Designing a nanobody against ribosomal protein uL13

The target was the large ribosomal subunit protein uL13 from the Parcubacteria group.

Target sequence: MEHTTIEATGKKIGRLASEIAILLMGKNRPDFARNAIPNIKVKVTNASKISVTSKKMDNEVYKNYSGYPGGLKERPMKKVVADKGMKEVLRIAIKGMLPKNKLRDRMMKNLIISE

Starting nanobody, numbered sequentially rather than by an antibody scheme: QVQLVESGGGLVQAGDSLRLSCAASGRIPSNYAIAWFRQAPGKEREFVAAISWRSGILYYADSVRGRFTISKDNAKNTVNLRMNSLKSEDTAIYYCAAGTILYLFYPNYYPGKAYWGQGTQVTVSS

Computed backbone of the complex, before any changes:
Amino acid sequence: MEHTTIEATGKKIGRLASEIAILLMGKNRPDFARNAIPNIKVKVTNASKISVTSKKMDNEVYKNYSGYPGGLKERPMKKVVADKGMKEVLRIAIKGMLPKNKLRDRMMKNLIISE
Amino acid sequence: QVQLVESGGGLVQAGDSLRLSCAASGRIPSNYAIAWFRQAPGKEREFVAAISWRSGILYYADSVRGRFTISKDNAKNTVNLRMNSLKSEDTAIYYCAAGTILYLFYPNYYPGKAYWGQGTQVTVSS
């Protein structure tokens, strides 16, 4: 099992999440014609130091559907940061870039994010 | 086409620091990373550290995290590896490589190529 640590200090969340998602998809990409093998383990350090503009912090909204008609919940990024930290914002961004299939949860288990 | 030349290797004592440089000639594609690998005698080549060229995202092997620092200098088209608190197990030939991060991590599973330097010897005496 290969391990790599990514230093998040000062990096923009979109580019960081995109590169992490590519690594997590690695050997499990749908266009990959290989036998199944373990994904690389990805550890992210200093997630609290990720660069996000104040405009994005105030205006970005995360939507959560409660499962009931009319039950859409919206949470601004600044609220998610206050409740769960920048690691949760990064996790949401990475998960949104992964294929929506049963392998997504498995790929996310290879990700460890530290503040 | 990218050509890579490593420099800065040498003989040092445990606890010392060294700075390796990787000079790239030619244009580095924006989706490439520049990485350091090392190979000790009788062992397989192992990943040390990498930096994505456009994004500047840094990658480290667990064995060197906290001791080694990778950085780039766009003006000089170089990538540097600052190695602190060196140990005898850091003794190896250090290679600079350029390629996509996917190919560098998964060369048996992705098409592509990496450009390699000829290596620079680092020897850490106890």
């Amino acid at each position: 099992m290969e391990h790599t640590t990514i230093e998040a200090t000062g990096k923009k969340i979109g580019r960081l999440a995109s590169e992490i998602a590519i690594l997590l998809m690695g050997k499990n990409r749908p266009d990959f014609a290989r036998n199944a093998i373990p994904n690389i383990k990805v550890k992210v350090t200093n997630a609290s130091k990720i660069s996000v503009t104040s405009k994005k912090m105030d205006n970005e909204v995360y939507k959560n559907y409660s499962g009931y008609p009319g039950g859409l919940k919206e949470r601004p990024m600044k609220k998610v940061v206050a409740d769960k930290g920048m690691k949760e914002v990064l996790r949401i961004a990475i998960k949104g870039m992964l294929p929506k299939n049963k392998l997504r949860d498995r790929m996310m288990k290879n990700l460890i994010i530290s503040e | 086409q990218v050509q890579l030349v490593e420099s800065g290797g040498g003989l040092v004592q445990a606890g010392d620091s060294l700075r390796l440089s990787c000079a790239a000639s030619g244009r580095i594609p924006s989706n490439y990373a520049i990485a350091w690998f090392r190979q000790a005698p009788g062992k397989e080549r192992e990943f040390v550290a990498a930096i994505s060229w456009r994004s500047g995202i840094l990658y480290y092997a667990d064995s060197v995290r906290g001791r080694f620092t990778i950085s780039k200098d766009n003006a000089k088209n170089t990538v540097n590896l600052r190695m602190n608190s060196l140990k005898s197990e850091d003794t190896a030939i250090y290679y600079c490589a350029a390629g996509t991060i996917l190919y560098l991590f998964y060369p048996n599973y992705y098409p592509g190529k990496a450009y390699w330097g000829q290596g620079t010897q680092v020897t850490v005496s106890s």

Every structure and outcome here was predicted by computer, and none was measured.

The first step, R54→E in the nanobody's CDR2 loop, was predicted to improve binding. The starting design had no reliable placement on the target, whereas this variant settled into one, with E54 forming a salt bridge to target R15. Reversing the charge probably replaced repulsion between arginines with attraction. The variant became the current lead.

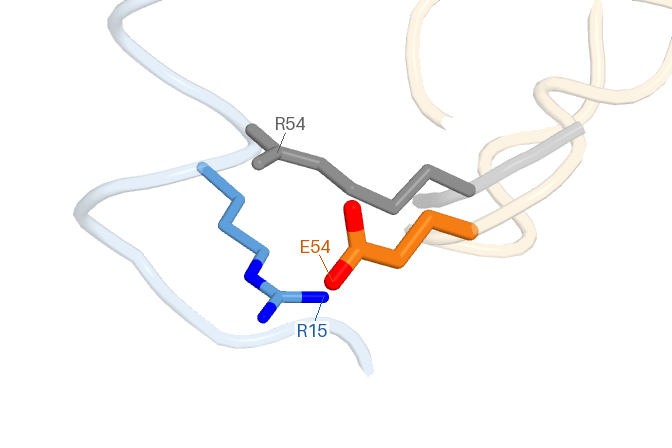
Binder substitution R54→E beside target R15, with the old side chain in gray, the new one in orange and the target in blue. These views use one predicted model apiece and draw its polar contacts as dashes; the description keeps to bonds found in a majority of the models.

Next came S52→R + G56→L + F105→T + Y109→F, which was expected to be a much weaker binder. In the lead, binder S52 hydrogen-bonded to target E19, the G56 backbone bonded to target K11, and F105 in CDR3 rested against target T4 and L23. Y109 had no lasting contact. The variant could not be placed with confidence and was dropped. Crowding in CDR2 and the loss of an aromatic ring were both plausible causes.

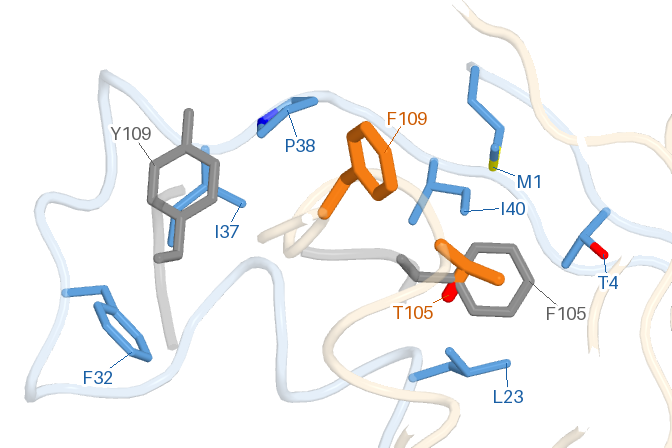
Y109→F and F105→T overlaid on the earlier design's pose, near target T4, L23, F32 and P38.

With S55→R + G56→W + Y59→W, predicted affinity was far lower. Binder S55 and Y59 had both hydrogen-bonded to target E19, with S55 also lying against target R15 and Y59 against target I6 and L23. Enlarging them along with G56 may have overfilled a close-fitting patch. No dependable binding mode remained, and the lead stood.

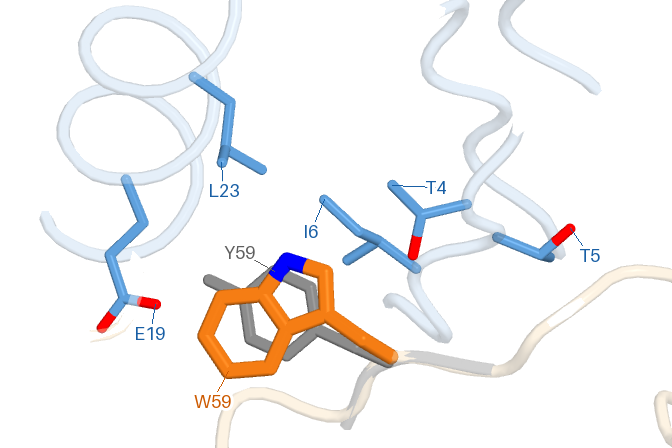
Y59→W overlaid on the earlier design's pose, with target I6, E19 and L23.

Y59→F alone was computed to be strongly unfavorable. Phenylalanine kept the ring that had covered target I6 and L23 but lacked the hydroxyl that bonded to target E19. That small difference left the nanobody without a well-defined placement, suggesting that the hydrogen bond was central to this interface. Tyrosine stayed.

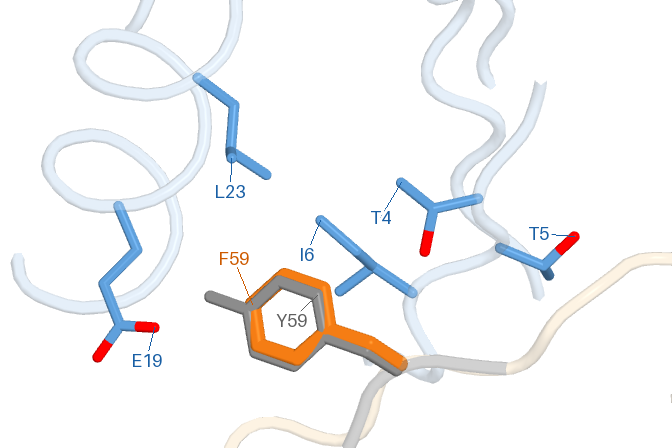
Y59→F superimposed on the earlier design's pose, with target I6, E19 and L23.

The combination Y59→I + F105→L + Y109→F was predicted to impair binding severely. It gave no convincing complex and was set aside. Isoleucine, like phenylalanine, could offer no side-chain hydrogen bond to target E19. That loss may have been enough, so the step said little about the two CDR3 substitutions.

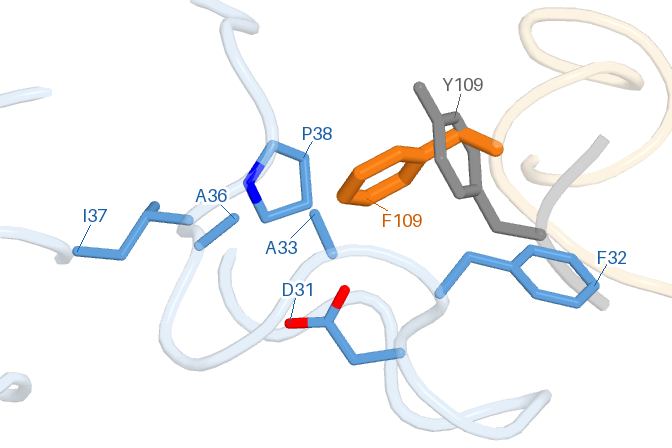
Y109→F with target F32, I37 and P38.

E54→Y was expected to give a weaker binder. A neutral tyrosine could not keep the salt bridge to target R15, and the nanobody's placement became uncertain again. Glutamate was retained, and it appeared to contribute something of its own beyond removing the original arginine.

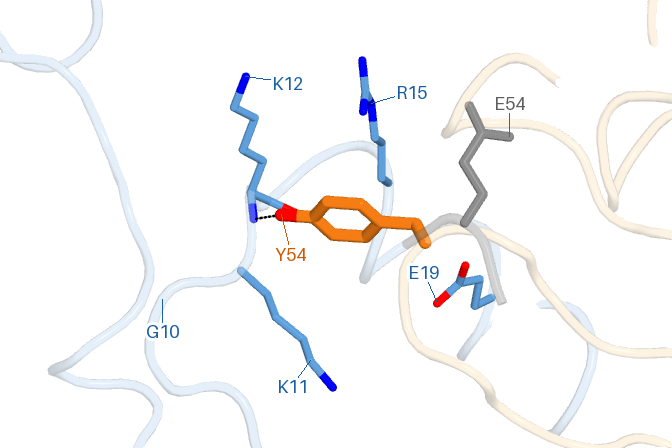
E54→Y with target K11, K12, R15 and E19.

P107→G, in CDR3, was predicted to improve binding greatly. Neither residue made a persistent contact with the target, so contacts at this position did not explain the gain. Proline restricts the backbone while glycine frees it, and the loop may have found a better fit. Consistent with that, binder Y109 now lay against target R29 and P30. This design became the current lead.

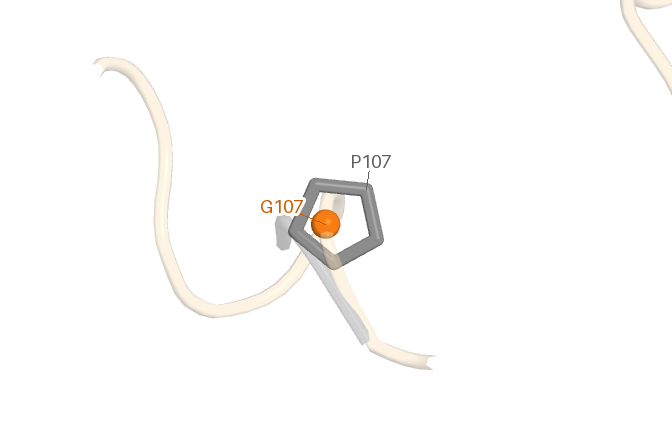
P107→G, with no target residue near enough to be drawn.

For I101→L + L102→G + F105→L + Y109→K, predicted affinity was lower. The new leucines preserved the earlier contacts, L101 with target L23 and L105 with target T4 and L23. However, binder position 102 let go of target I22 and G26, position 109 left target R29 and P30, and binder Y110 came away from target N28. The reduced packing may have mattered, though no one substitution could be blamed. None was kept from this step.

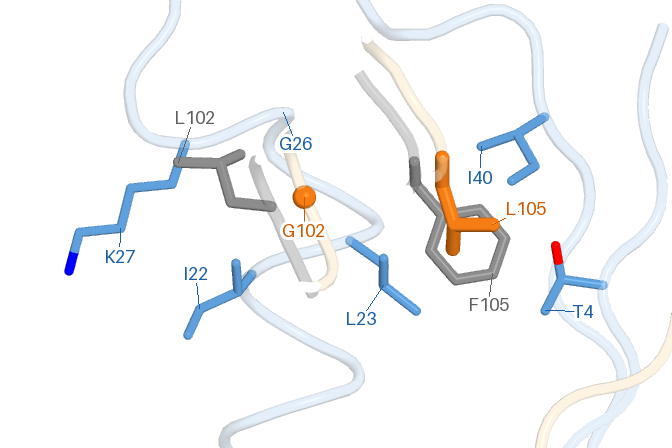
F105→L and L102→G with target T4, I22, L23 and G26.

L58→M + L102→G + F105→Y was computed to be favorable and gave the next lead. Binder M58 kept leucine's packing and main-chain hydrogen bond with target E7. Y105 stayed on target T4 and L23, added a hydrogen bond to T4 and reached target I40, a mixed polar and greasy site that suits tyrosine. G102 only grazed target I22 and N28. Elsewhere, binder D62 lost its bond to target T5, and I101 left target L23. The new tyrosine was an appealing explanation, but this step did not separate it from its companions.

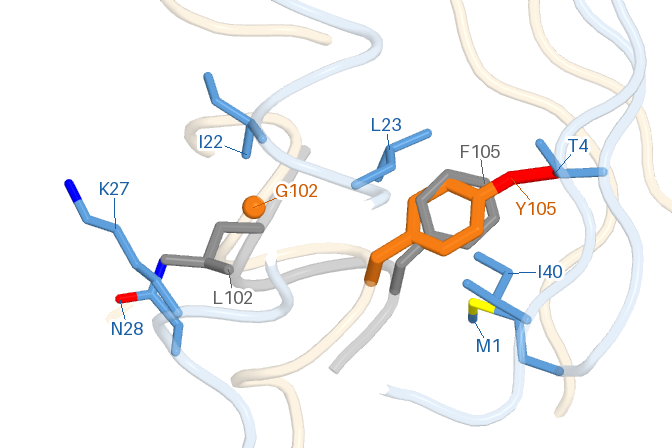
F105→Y and L102→G with target T4, I22, L23, N28 and I40.

T100→R + N108→R + Y109→K + A114→V was expected to make a stronger binder. None of the new side chains engaged the target steadily, and position 109 gave up its packing on target P30. Hydrogen bonds involving the backbone appeared elsewhere, between binder Y60 and target T4 and between binder Y103 and target N28. The benefit may therefore have been indirect, through the shape of CDR3. All four substitutions entered the current lead.

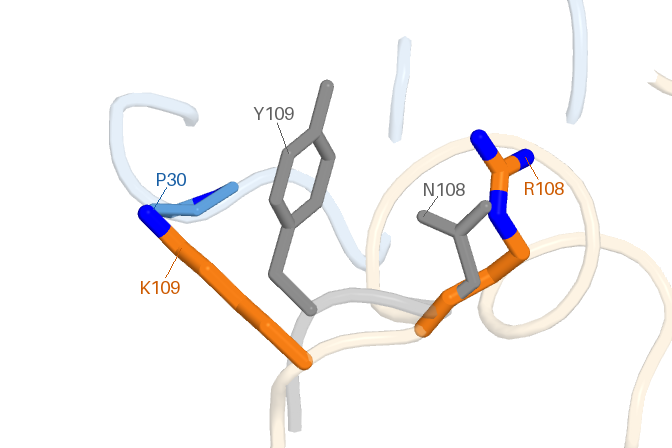
Y109→K and N108→R with target P30.

S55→K was predicted to impair binding sharply. The serine had sat against target R15 while bonding to target E19. Lysine might seem a natural partner for that glutamate, but the variant had no reliable placement. A long, positive side chain probably fitted poorly so close to R15, and serine was kept.

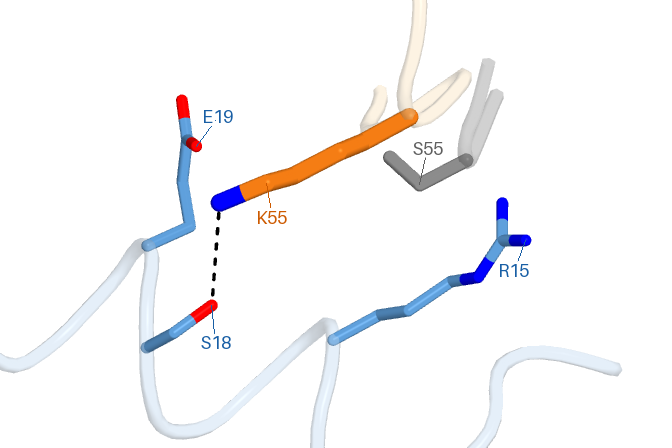
S55→K with target R15, S18 and E19.

The reversion G102→L gave much lower predicted affinity. Leucine packed against target I22, G26 and N28, where glycine had made only glancing contact. Yet binder S55 came off target R15, and the recently gained bonds from binder Y60 and Y103 to target T4 and N28 disappeared. Extra local packing seemed to come at the expense of how the whole nanobody sat. Glycine remained.

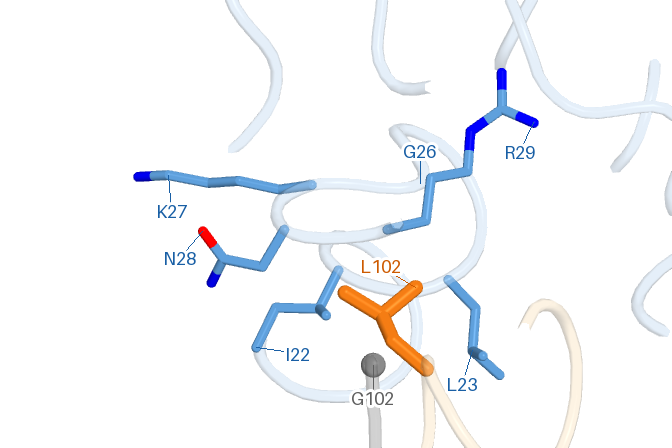
G102→L with target I22, G26 and N28.

Y59→D + Y105→V + Y110→K was computed to be highly unfavorable. It removed binder rings that had covered target I6, L23, I40 and P30, and it put a negative charge where Y59 had bonded to the negative target E19. Either effect could have explained why no clear binding mode survived. The lead was unchanged.

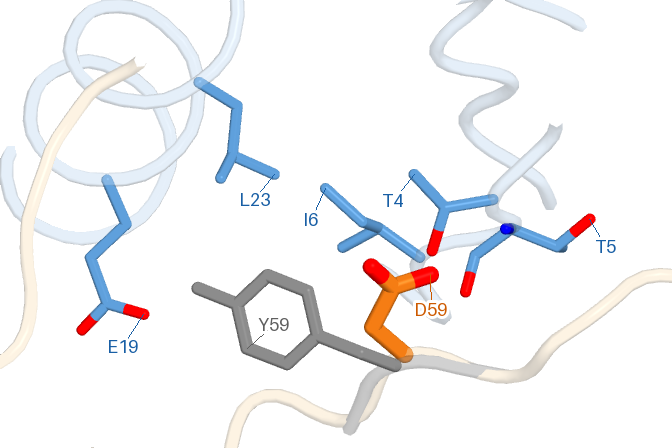
Y59→D overlaid on the earlier design's pose, with target I6, E19 and L23.

With G56→N + I101→V + Y106→F, the nanobody was expected to be a weaker binder. N56 kept the backbone bond to target K11, and position 101 shifted from target I22 to L23. F106 still packed in much the same place, trading target R29 for I40, but lost tyrosine's hydrogen bond to the target L23 backbone. Binder Y103 also lost its bond to target N28. These losses may have outweighed a new salt bridge from binder R108 to target E2, and the variant was discarded.

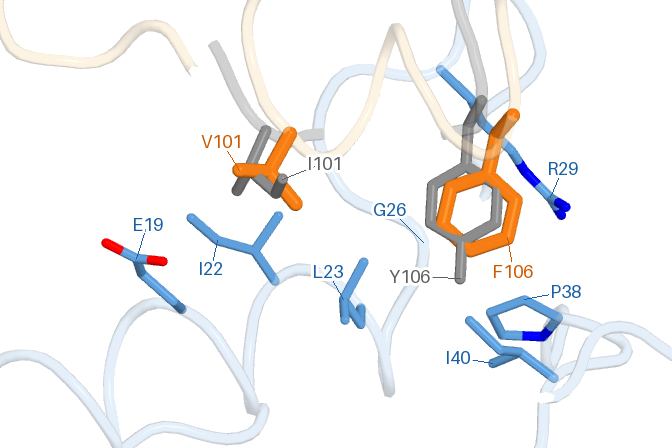
Y106→F and I101→V with target I22, L23, R29, P38 and I40.

Predicted affinity for I57→L + Y59→W + G102→V was far lower, and the lead stood. Binder I57 had nestled among target K11, R15, L16 and E19, but the variant gave no trustworthy complex for comparison. Since it also removed the Y59 hydroxyl and added bulk at 102, both costly in earlier predictions, the effect of leucine at 57 remained unknown.

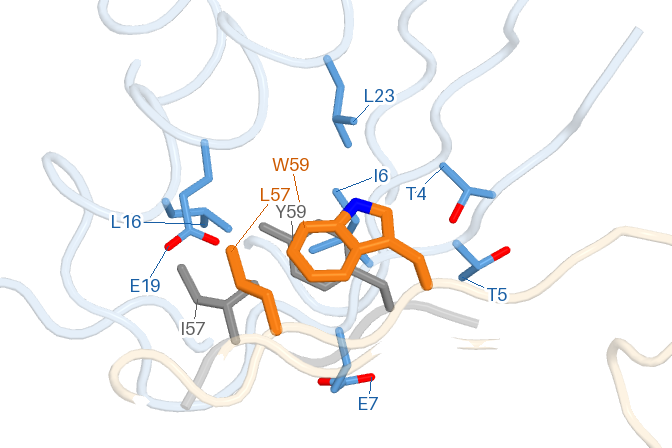
I57→L and Y59→W superimposed on the earlier design's pose, with target I6, L16, E19 and L23.

E54→S + M58→L + G102→L + Y105→F was predicted to impair binding. Binder S54 merely brushed target R15 in place of the salt bridge, and F105 kept its packing but lost the hydrogen bond to target T4. L58 behaved like methionine. L102 lay against target I22, G26 and R29, and again the bonds from binder Y60 and Y103 to target T4 and N28 vanished. Binder D62 exchanged packing on target H3 for a bond to T5, and Y106 reached target I40, apparently without making up the difference. The variant was not kept.

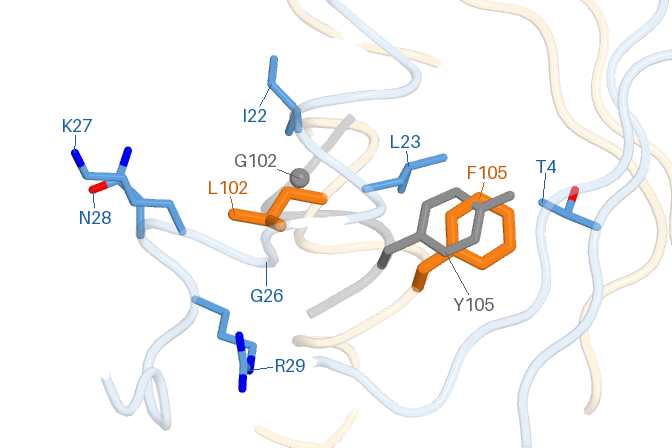
Y105→F and G102→L with target T4, I22, L23, G26 and R29.

Y110→D left predicted affinity about the same. The tyrosine had rested on target P30, while aspartate found no steady partner, suggesting that this contact contributed little. With nothing gained, the lead kept Y110.

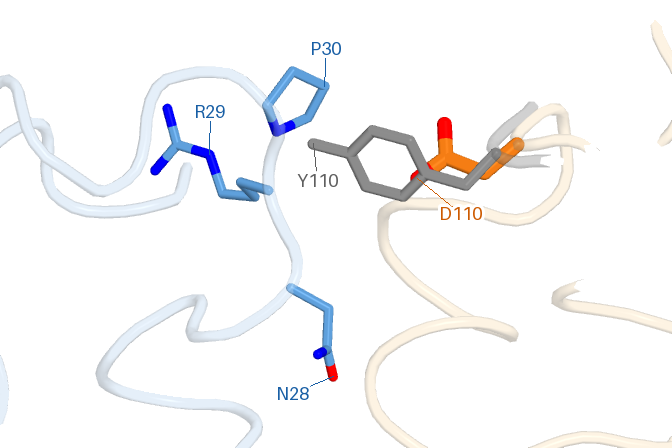
Y110→D with target N28, R29 and P30.

S55→N + G102→H + Y103→P was computed to be very unfavorable. It enlarged the binder's serine beside target R15 and E19, put bulk back at 102, and replaced a tyrosine that had packed on target N28 and made a backbone hydrogen bond with it. Proline could also have distorted the loop. Any of these might have left the placement uncertain, and the variant was dropped.

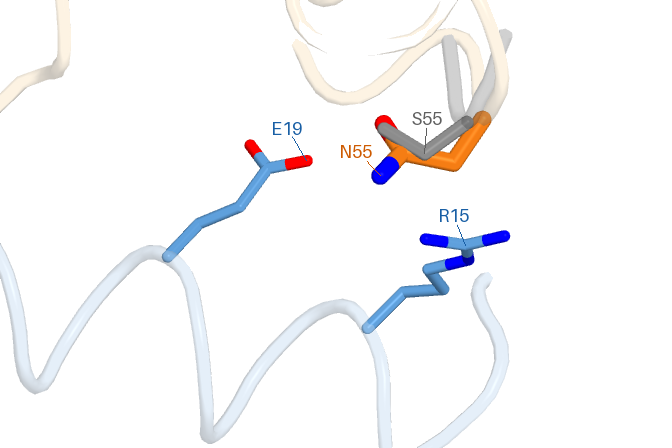
S55→N overlaid on the earlier design's pose, with target R15 and E19.

The best design was therefore the lead from the tenth step, carrying R54→E + L58→M + T100→R + L102→G + F105→Y + P107→G + N108→R + Y109→K + A114→V. It had a confidently modelled interface and was expected to be a much stronger binder than the start.

Final sequence: QVQLVESGGGLVQAGDSLRLSCAASGRIPSNYAIAWFRQAPGKEREFVAAISWESGIMYYADSVRGRFTISKDNAKNTVNLRMNSLKSEDTAIYYCAAGRIGYLYYGRKYPGKVYWGQGTQVTVSS

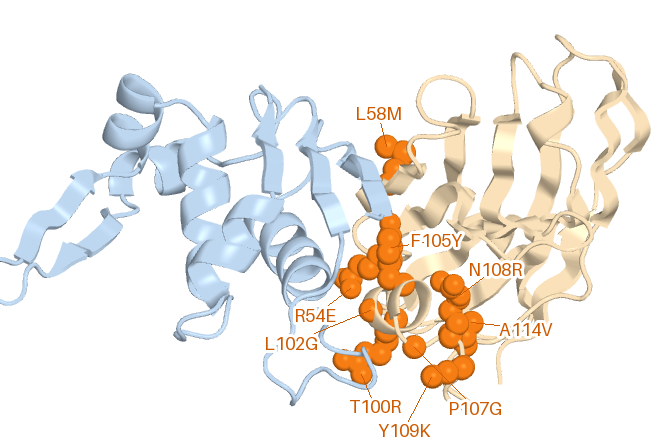
The whole final complex, with the target in pale blue, the binder in pale orange and side chains that differ from the start as orange spheres.

Taken together, the predictions favored a CDR2 matched to target R15 and E19. That meant glutamate at binder position 54 for the salt bridge, with S52, S55 and Y59 donating hydrogen bonds to E19. Single substitutions supported the choices at 54, 55 and 59. Alongside them, binder I57 supplied packing, M58 and framework Y60 paired with the target backbone at E7 and T5, and framework D62 formed a salt bridge with target K43.

In CDR3, the predictions favored glycine at 102 and 107, probably for room and flexibility. The best design also placed binder Y103 against target N28 and used Y105 and Y106 to combine packing around target L23 with hydrogen bonds, although these tyrosines were only ever changed in combinations. Position 110 tolerated losing its ring. What the predictions argued against was arginine or tyrosine at 54, a larger or positive side chain at 55, loss of the tyrosine hydroxyl at 59, bulk at 102 and proline at 107.